# Tracing mutations in a nanobody against a FimD/PapC domain protein

The target was an Escherichia FimD/PapC C-terminal domain-containing protein: SHYLHTELDITSTEVIPGKGALVRAEFAAHIGIRGLFTVRYRNKSVPFGATASAQIKNNSQITGIVGDNGQLYLSGLPLEGVINIQWGDGVQQKCQANYKLPETELDNPVSYATLECR

The starting nanobody, numbered sequentially along its chain, was: QVQLVESGGGLVQVGGSLRLSCVVSGSTGPMLYMGWYRQAPGKRREMVADIVLPNILNYAGSVKGRFTISRDNAKKTSYLQMNNVKPEDTGVYYCRLLSGGNYWGQGTQVTVSS

Modelled complex:
């Protein structure tokens, strides 16, 4: 089990004495973060039902659906990247949101941020 | 004004059960994320369980199989059912809502006694 996408396996994160930073680094290498974002487009929330995707290594991608008030949950994300969001075929019905989170967010079970989608 | 109020804490014997409730009041849209966290004296607040709609559940390893998170969307309420409690479950339990903002309740004390 992994912290950001599934239940956290506390046994796998139980203290390695004096190695808090090492445990955090291993944690980051094997699982991504859980992001709960508020996504805005042109001073409004991205519409309910919009599809979101984030490309990660090896042609894998993470997908999600934008909920009410522009809320978007994605798990398994790296600390920085691009989220592509689309709710139609027109140029004004899709946008990209860049995000970059500090390494301290590796210690949080869920990362929260407001993103501007352009 | 969004407010979160926890209730149901108290004294419970080792191996016993307790159910915590968190009622959300104020104007919100649908609440995508609700979570429960706890803090023992002198320790960091840690996640215990959370739920993301429609039914994505996550638990800390130390409570898996003993605690169950649930929610009632009509009542805007989250529940944490604590079974087979242990002394290390003692602490202040907080609910959390991420809905346009990051909101926390005031906390409810749970004390596990032998």
């Amino acid at each position: 089990s992994h912290y950001l996408h599934t239940e956290l396996d506390i046994t796998s994160t139980e203290v390695i004495p004096g190695k808090g930073a090492l445990v955090r680094a291993e944690f980051a290498a094997h699982i991504g973060i859980r992001g709960l974002f508020t996504v805005r487009y042109r001073n409004k929330s991205v519409p309910f039902g919009a599809t979101a995707s984030a490309q990660i290594k090896n042609n894998s991608q993470i997908t999600g659906i934008v909920g009410d008030n522009g809320q978007l949950y994605l798990s398994g994300l790296p600390l920085e990247g691009v989220i592509n969001i689309q709710w139609g075929d027109g140029v004004q019905q899709k946008c990209q949101a860049n995000y970059k989170l500090p390494e301290t967010e590796l210690d949080n079970p869920v990362s929260y941020a407001t993103l501007e989608c352009r | 004004q969004v407010q979160l109020v926890e209730s149901g804490g108290g004294l419970v014997q080792v191996g016993g059960s307790l159910r915590l409730s968190c009622v959300v009041s104020g104007s919100t849209g649908p609440m995508l994320y609700m979570g429960w966290y706890r803090q023992a004296p002198g320790k960091r607040r840690e996640m215990v369980a959370d739920i993301v709609l429609p039914n994505i559940l996550n638990y800390a390893g130390s409570v898996k199989g003993r605690f169950t998170i649930s929610r009632d969307n009509a009542k805007k309420t989250s529940y944490l059912q604590m079974n087979n409690v242990k002394p290390e479950d003692t602490g202040v339990y907080y609910c959390r809502l991420l809905s346009g903002g990051n909101y926390w309740g005031q906390g409810t004390q749970v004390t596990v006694s032998s």

All structures and binding outcomes here were computed, not measured.

## 1. N58->L

Design N58->L — predicted effect: unfavorable for binding. In the binder's CDR2, N58 had rested against target R34. Leucine is similar in size but offers arginine no hydrogen-bond partner, which may explain the loss. The variant could not be placed reliably, and the starting design remained the baseline.

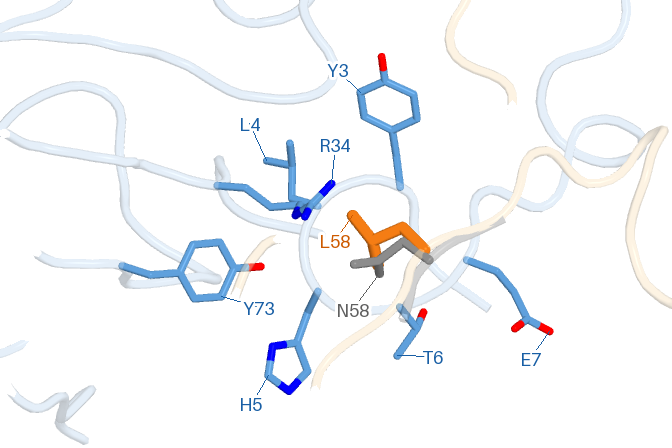
N58->L overlaid on the earlier pose, with the old side chain gray, the new one orange and target residues, including R34 and Y73, blue. The close-ups each come from a single predicted structure, whose polar contacts are dashed; the discussion ignores those that don't recur across predictions.

## 2. Y33->H

Once Y33->H was introduced, the nanobody became a far weaker predicted binder. Y33, in CDR1, had leaned on target L36 and V110. Histidine gave no dependable pose, and its smaller, more polar ring probably suited these hydrophobic neighbors poorly.

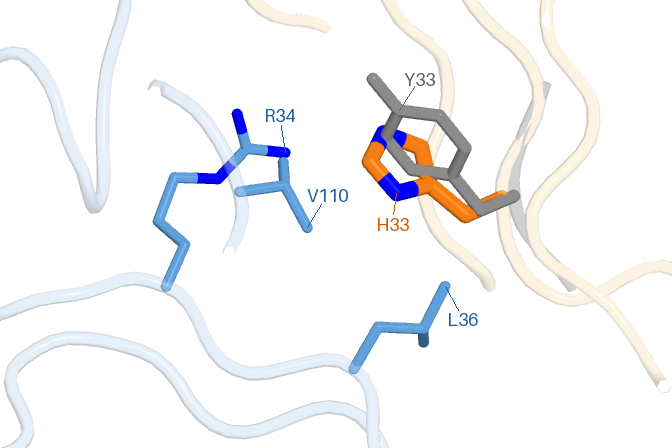
Y33->H overlaid on the earlier pose near target R34, L36 and V110.

## 3. S99->T and G100->P

Introducing S99->T and G100->P into CDR3 lowered the binder's predicted affinity. Both original residues had grazed target Q71, and G100 also brushed target Y112. Branched threonine and rigid proline may have constrained the loop, but the pose was uncertain and neither mutation was tested alone.

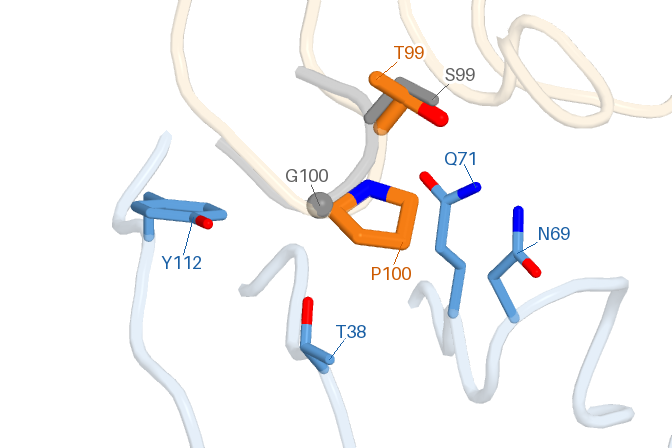
S99->T and G100->P overlaid on the earlier pose near target Q71 and Y112.

## 4. D50->W

In our computational screen, D50->W was predicted to weaken binding. D50, in the binder's CDR2, had formed a salt bridge with target R34. Tryptophan removed the negative charge and added bulk, either of which could explain why no convincing complex emerged.

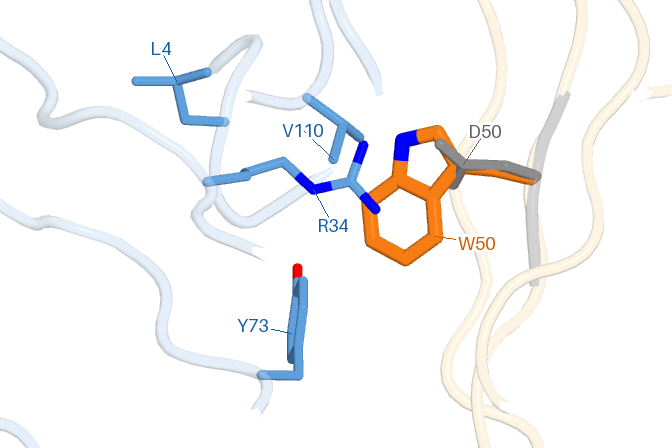
D50->W overlaid on the earlier pose near target R34, Y73 and V110.

## 5. Y33->T

The Y33->T variant was predicted to bind far worse. Its placement was unreliable, but threonine was probably too short to reach target L36 and V110 as tyrosine had. Together with the histidine result, this suggested that the position needed a large ring.

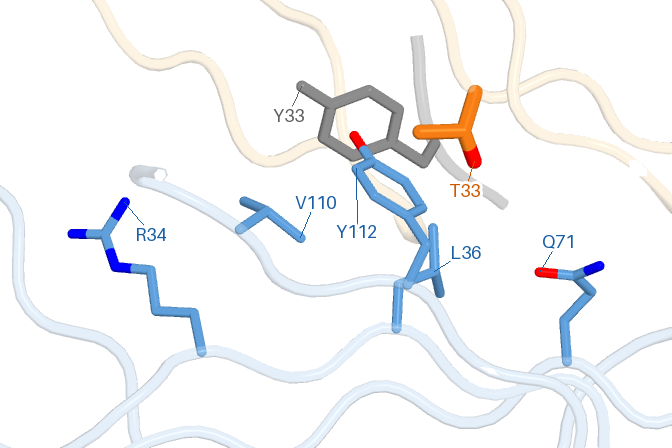
Y33->T near target R34, L36 and V110.

## 6. N58->H

For N58->H, the predicted binding verdict was favorable. Histidine kept asparagine's contact with target R34 and added a hydrogen bond to it, while binder P30 gained contact with target N69. Unlike leucine, histidine can both pack and hydrogen bond, a plausible advantage beside arginine in this pose. This design became the baseline.

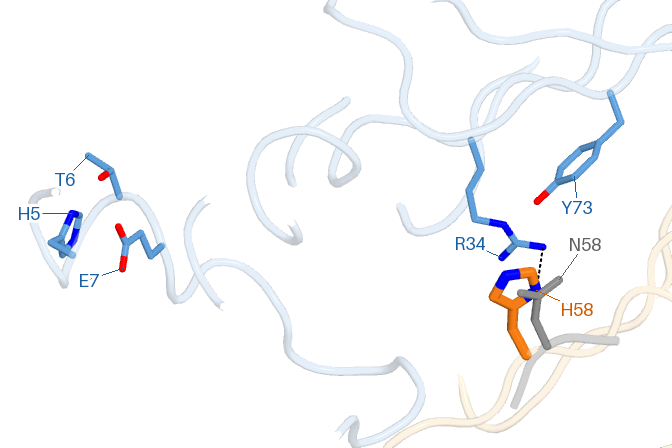
N58->H near target R34 and Y73.

## 7. N102->S

Design N102->S — predicted effect: unfavorable for binding. N102, in CDR3, had lain against target Y112. The shorter serine may have fallen short of that ring, though there was no trustworthy pose to check.

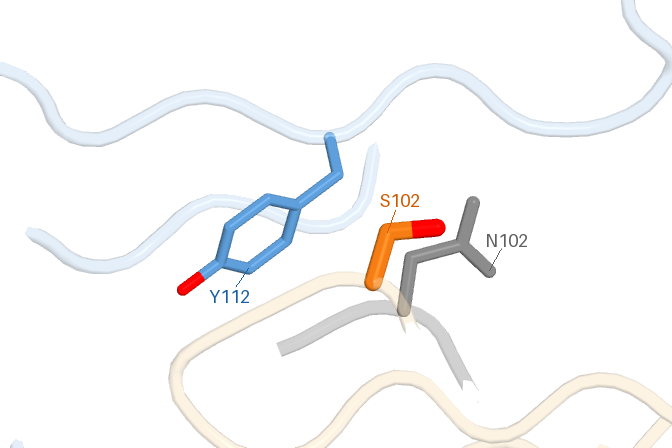
N102->S beside target Y112.

## 8. V52->L

With V52->L in place, the nanobody was expected to be a much weaker binder. V52, in CDR2, had nestled against target Y73, whereas the variant found no clear binding position. Both side chains are hydrophobic, so the likely problem was shape: leucine is longer and branches farther from the backbone.

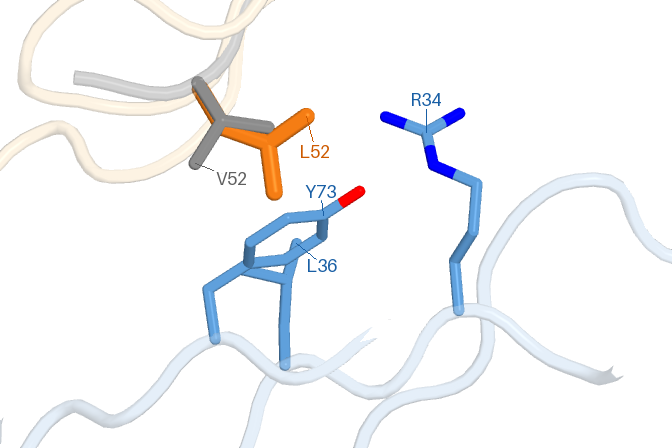
V52->L overlaid on the earlier pose near target R34, L36 and Y73.

## 9. D50->N and L98->K

Introducing D50->N and L98->K sharply lowered the binder's computed affinity. D50 had paired with target R34, and L98 in CDR3 had covered target L36, V110 and Y112. Losing a salt bridge and putting a charge on a hydrophobic patch could both be costly. The design yielded no reliable complex and did not separate the two effects.

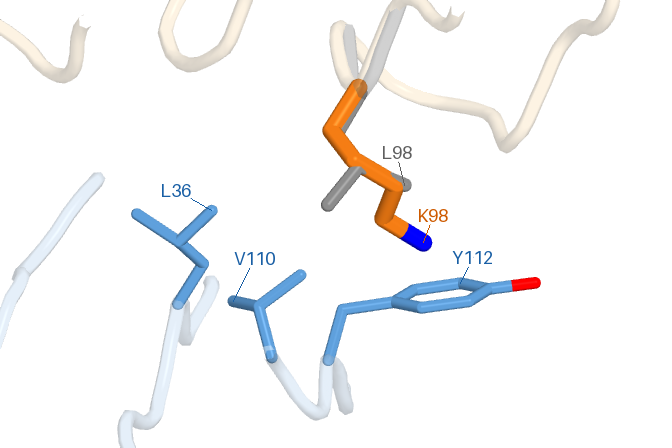
L98->K overlaid on the earlier pose near target L36, V110 and Y112.

## 10. P54->E

In the screen, P54->E was predicted to strengthen binding. Neither proline nor glutamate at this CDR2 position touched the target consistently, yet the binder shifted. Its R44 gained a salt bridge with target D107, and its L53 met target L36. Meanwhile, binder L32 and Y33 left target L36, and binder P30 left target N69.

Direct contacts at position 54 did not explain the gain, though removing proline may have let the loop settle differently. P54->E joined N58->H in the baseline.

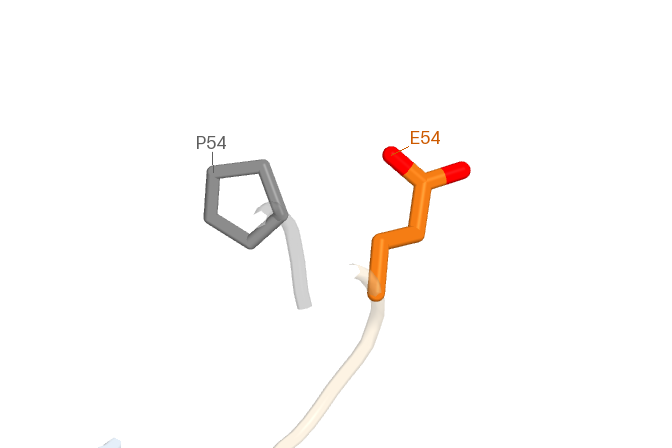
P54->E, with no target residue near enough to draw.

## 11. D50->F and S99->A

The variant with D50->F and S99->A was modelled as binding far worse. Binder S99 had only skimmed target Y112, whereas D50 had held the salt bridge to target R34. The lost charge was the likelier cause, but the mutations came together and left the pose unresolved.

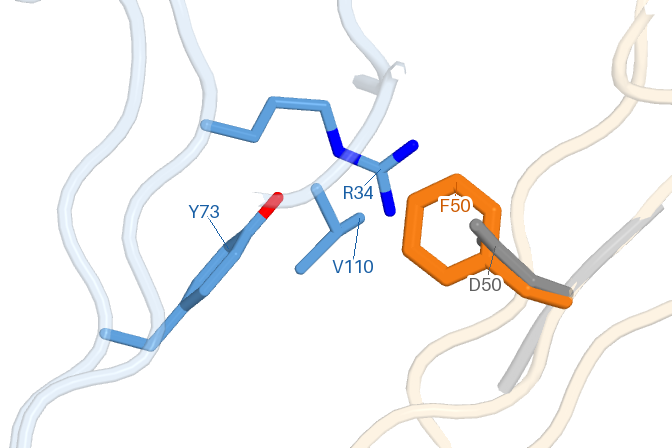
D50->F overlaid on the earlier pose near target R34, Y73 and V110.

## 12. R96->V

For R96->V, the computed verdict was strongly unfavorable. R96, in CDR3, had formed a hydrogen bond to the backbone of target V110. Valine's short, nonpolar side chain cannot make that bond, which may be why no credible pose remained.

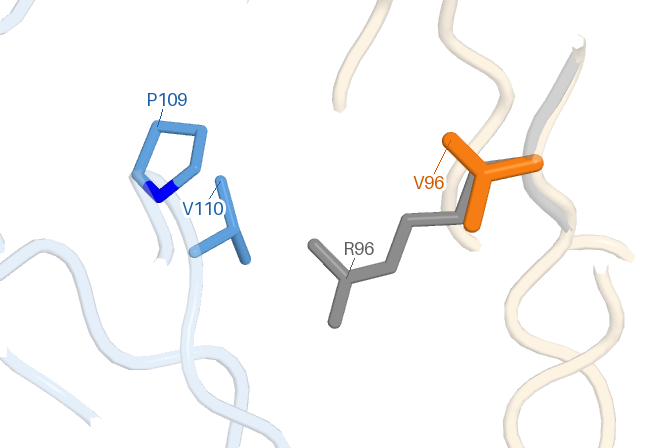
R96->V overlaid on the earlier pose near target P109 and V110.

## 13. L32->F

Design L32->F — predicted effect: unfavorable for binding. L32, in CDR1, had touched target Q71 and Y112. Phenylalanine kept Q71 but traded Y112 for target N69. The binder also moved, breaking its R44 salt bridge to target D107 and its L53 contact with target L36. Accommodating the larger ring seemed to cost contacts elsewhere.

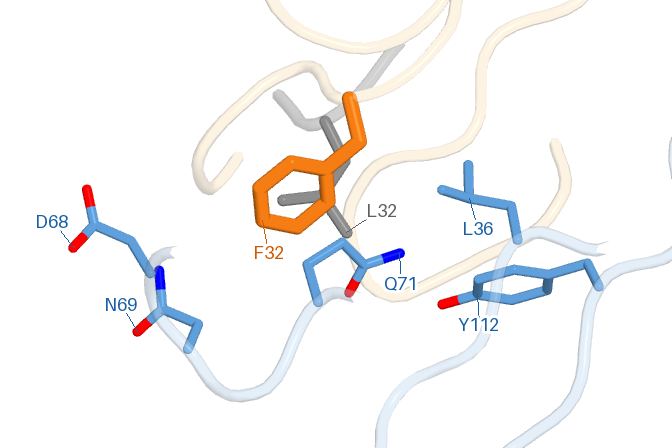
L32->F near target N69, Q71 and Y112.

## 14. H58->N and N102->S

Once H58->N and N102->S were introduced, the nanobody became a far tighter predicted binder. H58 had contacted and hydrogen bonded to target R34 and Y73. In a shifted pose, the restored asparagine did both with target T13 instead. Binder position 102 made no lasting contact before or after, so serine may no longer have carried its earlier cost.

In the binder's framework, R45 gained contact with target L106 and a backbone hydrogen bond with target D107. Against that, binder M47 lost target P109, and binder E46 approached the similarly charged D107. Neither mutation could be credited alone, and both were kept, leaving a baseline with P54->E and N102->S.

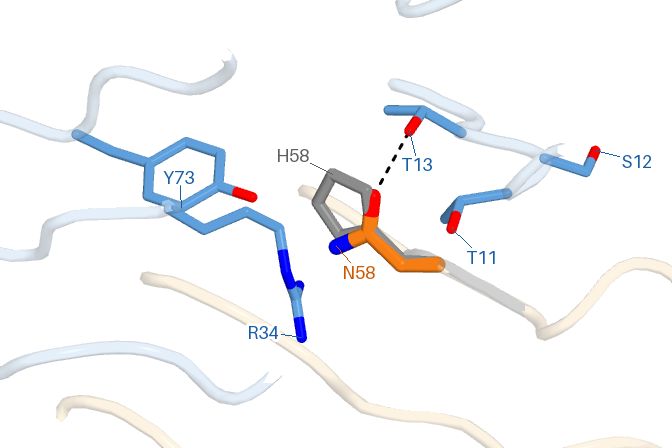
H58->N near target T13, R34 and Y73, with the old binder overlaid on the new pose.

## 15. L57->I and N58->H

Introducing L57->I and N58->H into CDR2 kept the predicted affinity about the same. Isoleucine lost leucine's contact with target I16 and its backbone hydrogen bond with target E14, and binder N55 also let go of I16. Histidine exchanged target T13 for hydrogen bonds to target R34 and Y73. Gains and losses may have cancelled, and the baseline stayed unchanged.

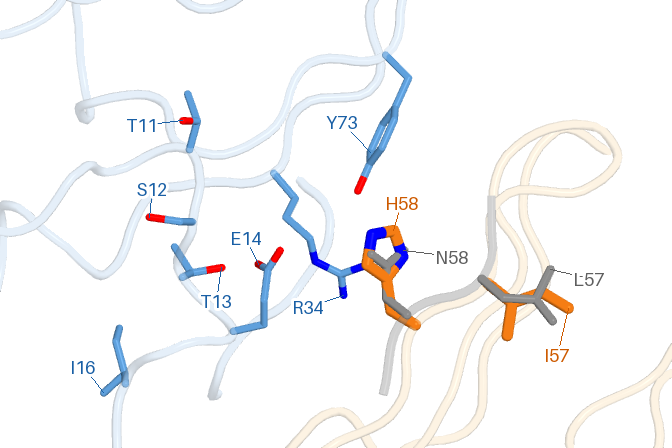
L57->I and N58->H near target T13, E14, I16, R34 and Y73.

## 16. D50->N

Screened alone, D50->N was predicted to weaken binding greatly. Asparagine nearly matches aspartate in shape but cannot form its salt bridge with target R34, and the variant had no well-defined pose. This was the clearest evidence that the charge itself mattered, and it fitted every other design that replaced D50.

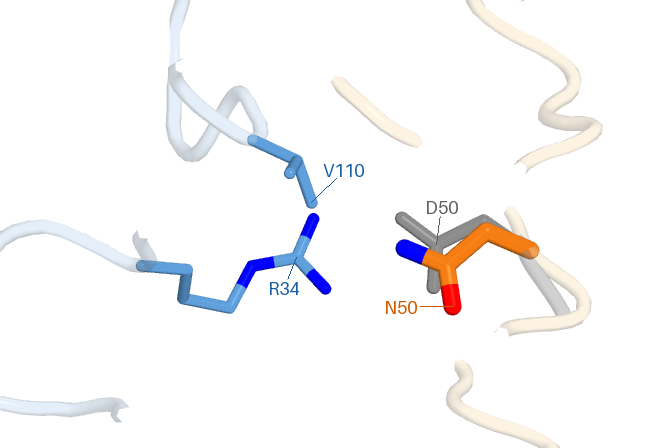
D50->N overlaid on the earlier pose near target R34 and V110.

## 17. Y33->P and Y59->R

The variant with Y33->P and Y59->R was expected to bind much worse. Proline kept Y33's contact with target V110 and added target L36. In CDR2, arginine replaced Y59's backbone hydrogen bond to target S12 with a salt bridge to target E7.

As the binder shifted, its M47 reached target I10, and its R96 and L98 reached target P109. Binder L32, Y37 and R45 lost target Q71, P109 and L106, respectively. The new contacts apparently did not repay those lost, though either mutation could have been responsible.

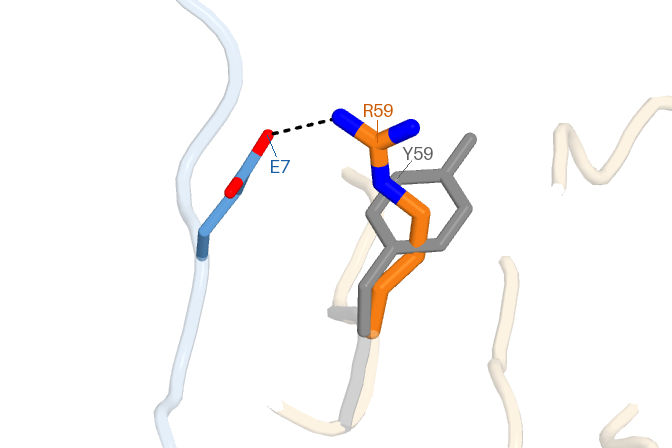
Y59->R near target E7, with the old binder overlaid on the new pose.

## The best design and what the predictions favored

Design 14 was the best overall, with far better predicted binding than the start: QVQLVESGGGLVQVGGSLRLSCVVSGSTGPMLYMGWYRQAPGKRREMVADIVLENILNYAGSVKGRFTISRDNAKKTSYLQMNNVKPEDTGVYYCRLLSGGSYWGQGTQVTVSS

It differed from the start only by P54->E and N102->S. Neither residue held a steady target contact, so any benefit was probably indirect.

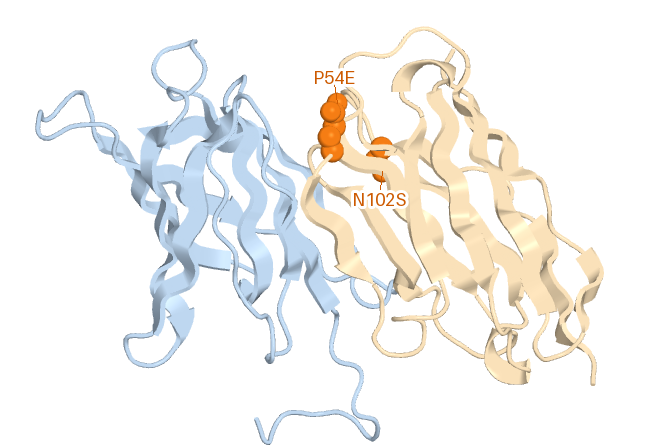
The final complex, with the target pale blue, the binder pale orange and the changed side chains E54 and S102 as orange spheres.

In this confidently modelled interface, binder N55, L57, Y59 and G61 formed backbone hydrogen bonds with target I16, E14, S12 and I10, much like paired strands. Binder framework residues Y37, R44 to M47 and W104 engaged the target loop from T104 to P109.

Among side chains, the predictions favored a negative charge at binder position 50 for target R34, a compact valine at 52 for target Y73, and a large aromatic at 33 for target V110. They also favored a long hydrogen-bond donor at 96 for the V110 backbone, and leucine at 32 and, less certainly, 98 beside target Y112. Position 58 suited a hydrogen-bonding residue, histidine or asparagine depending on the pose and accompanying mutations.

The predictions argued against neutralizing binder D50, shrinking Y33 or R96, and enlarging V52 or L32. On the weaker evidence of paired mutations, they also discouraged a charge at 98, arginine at 59 and a stiffer CDR3.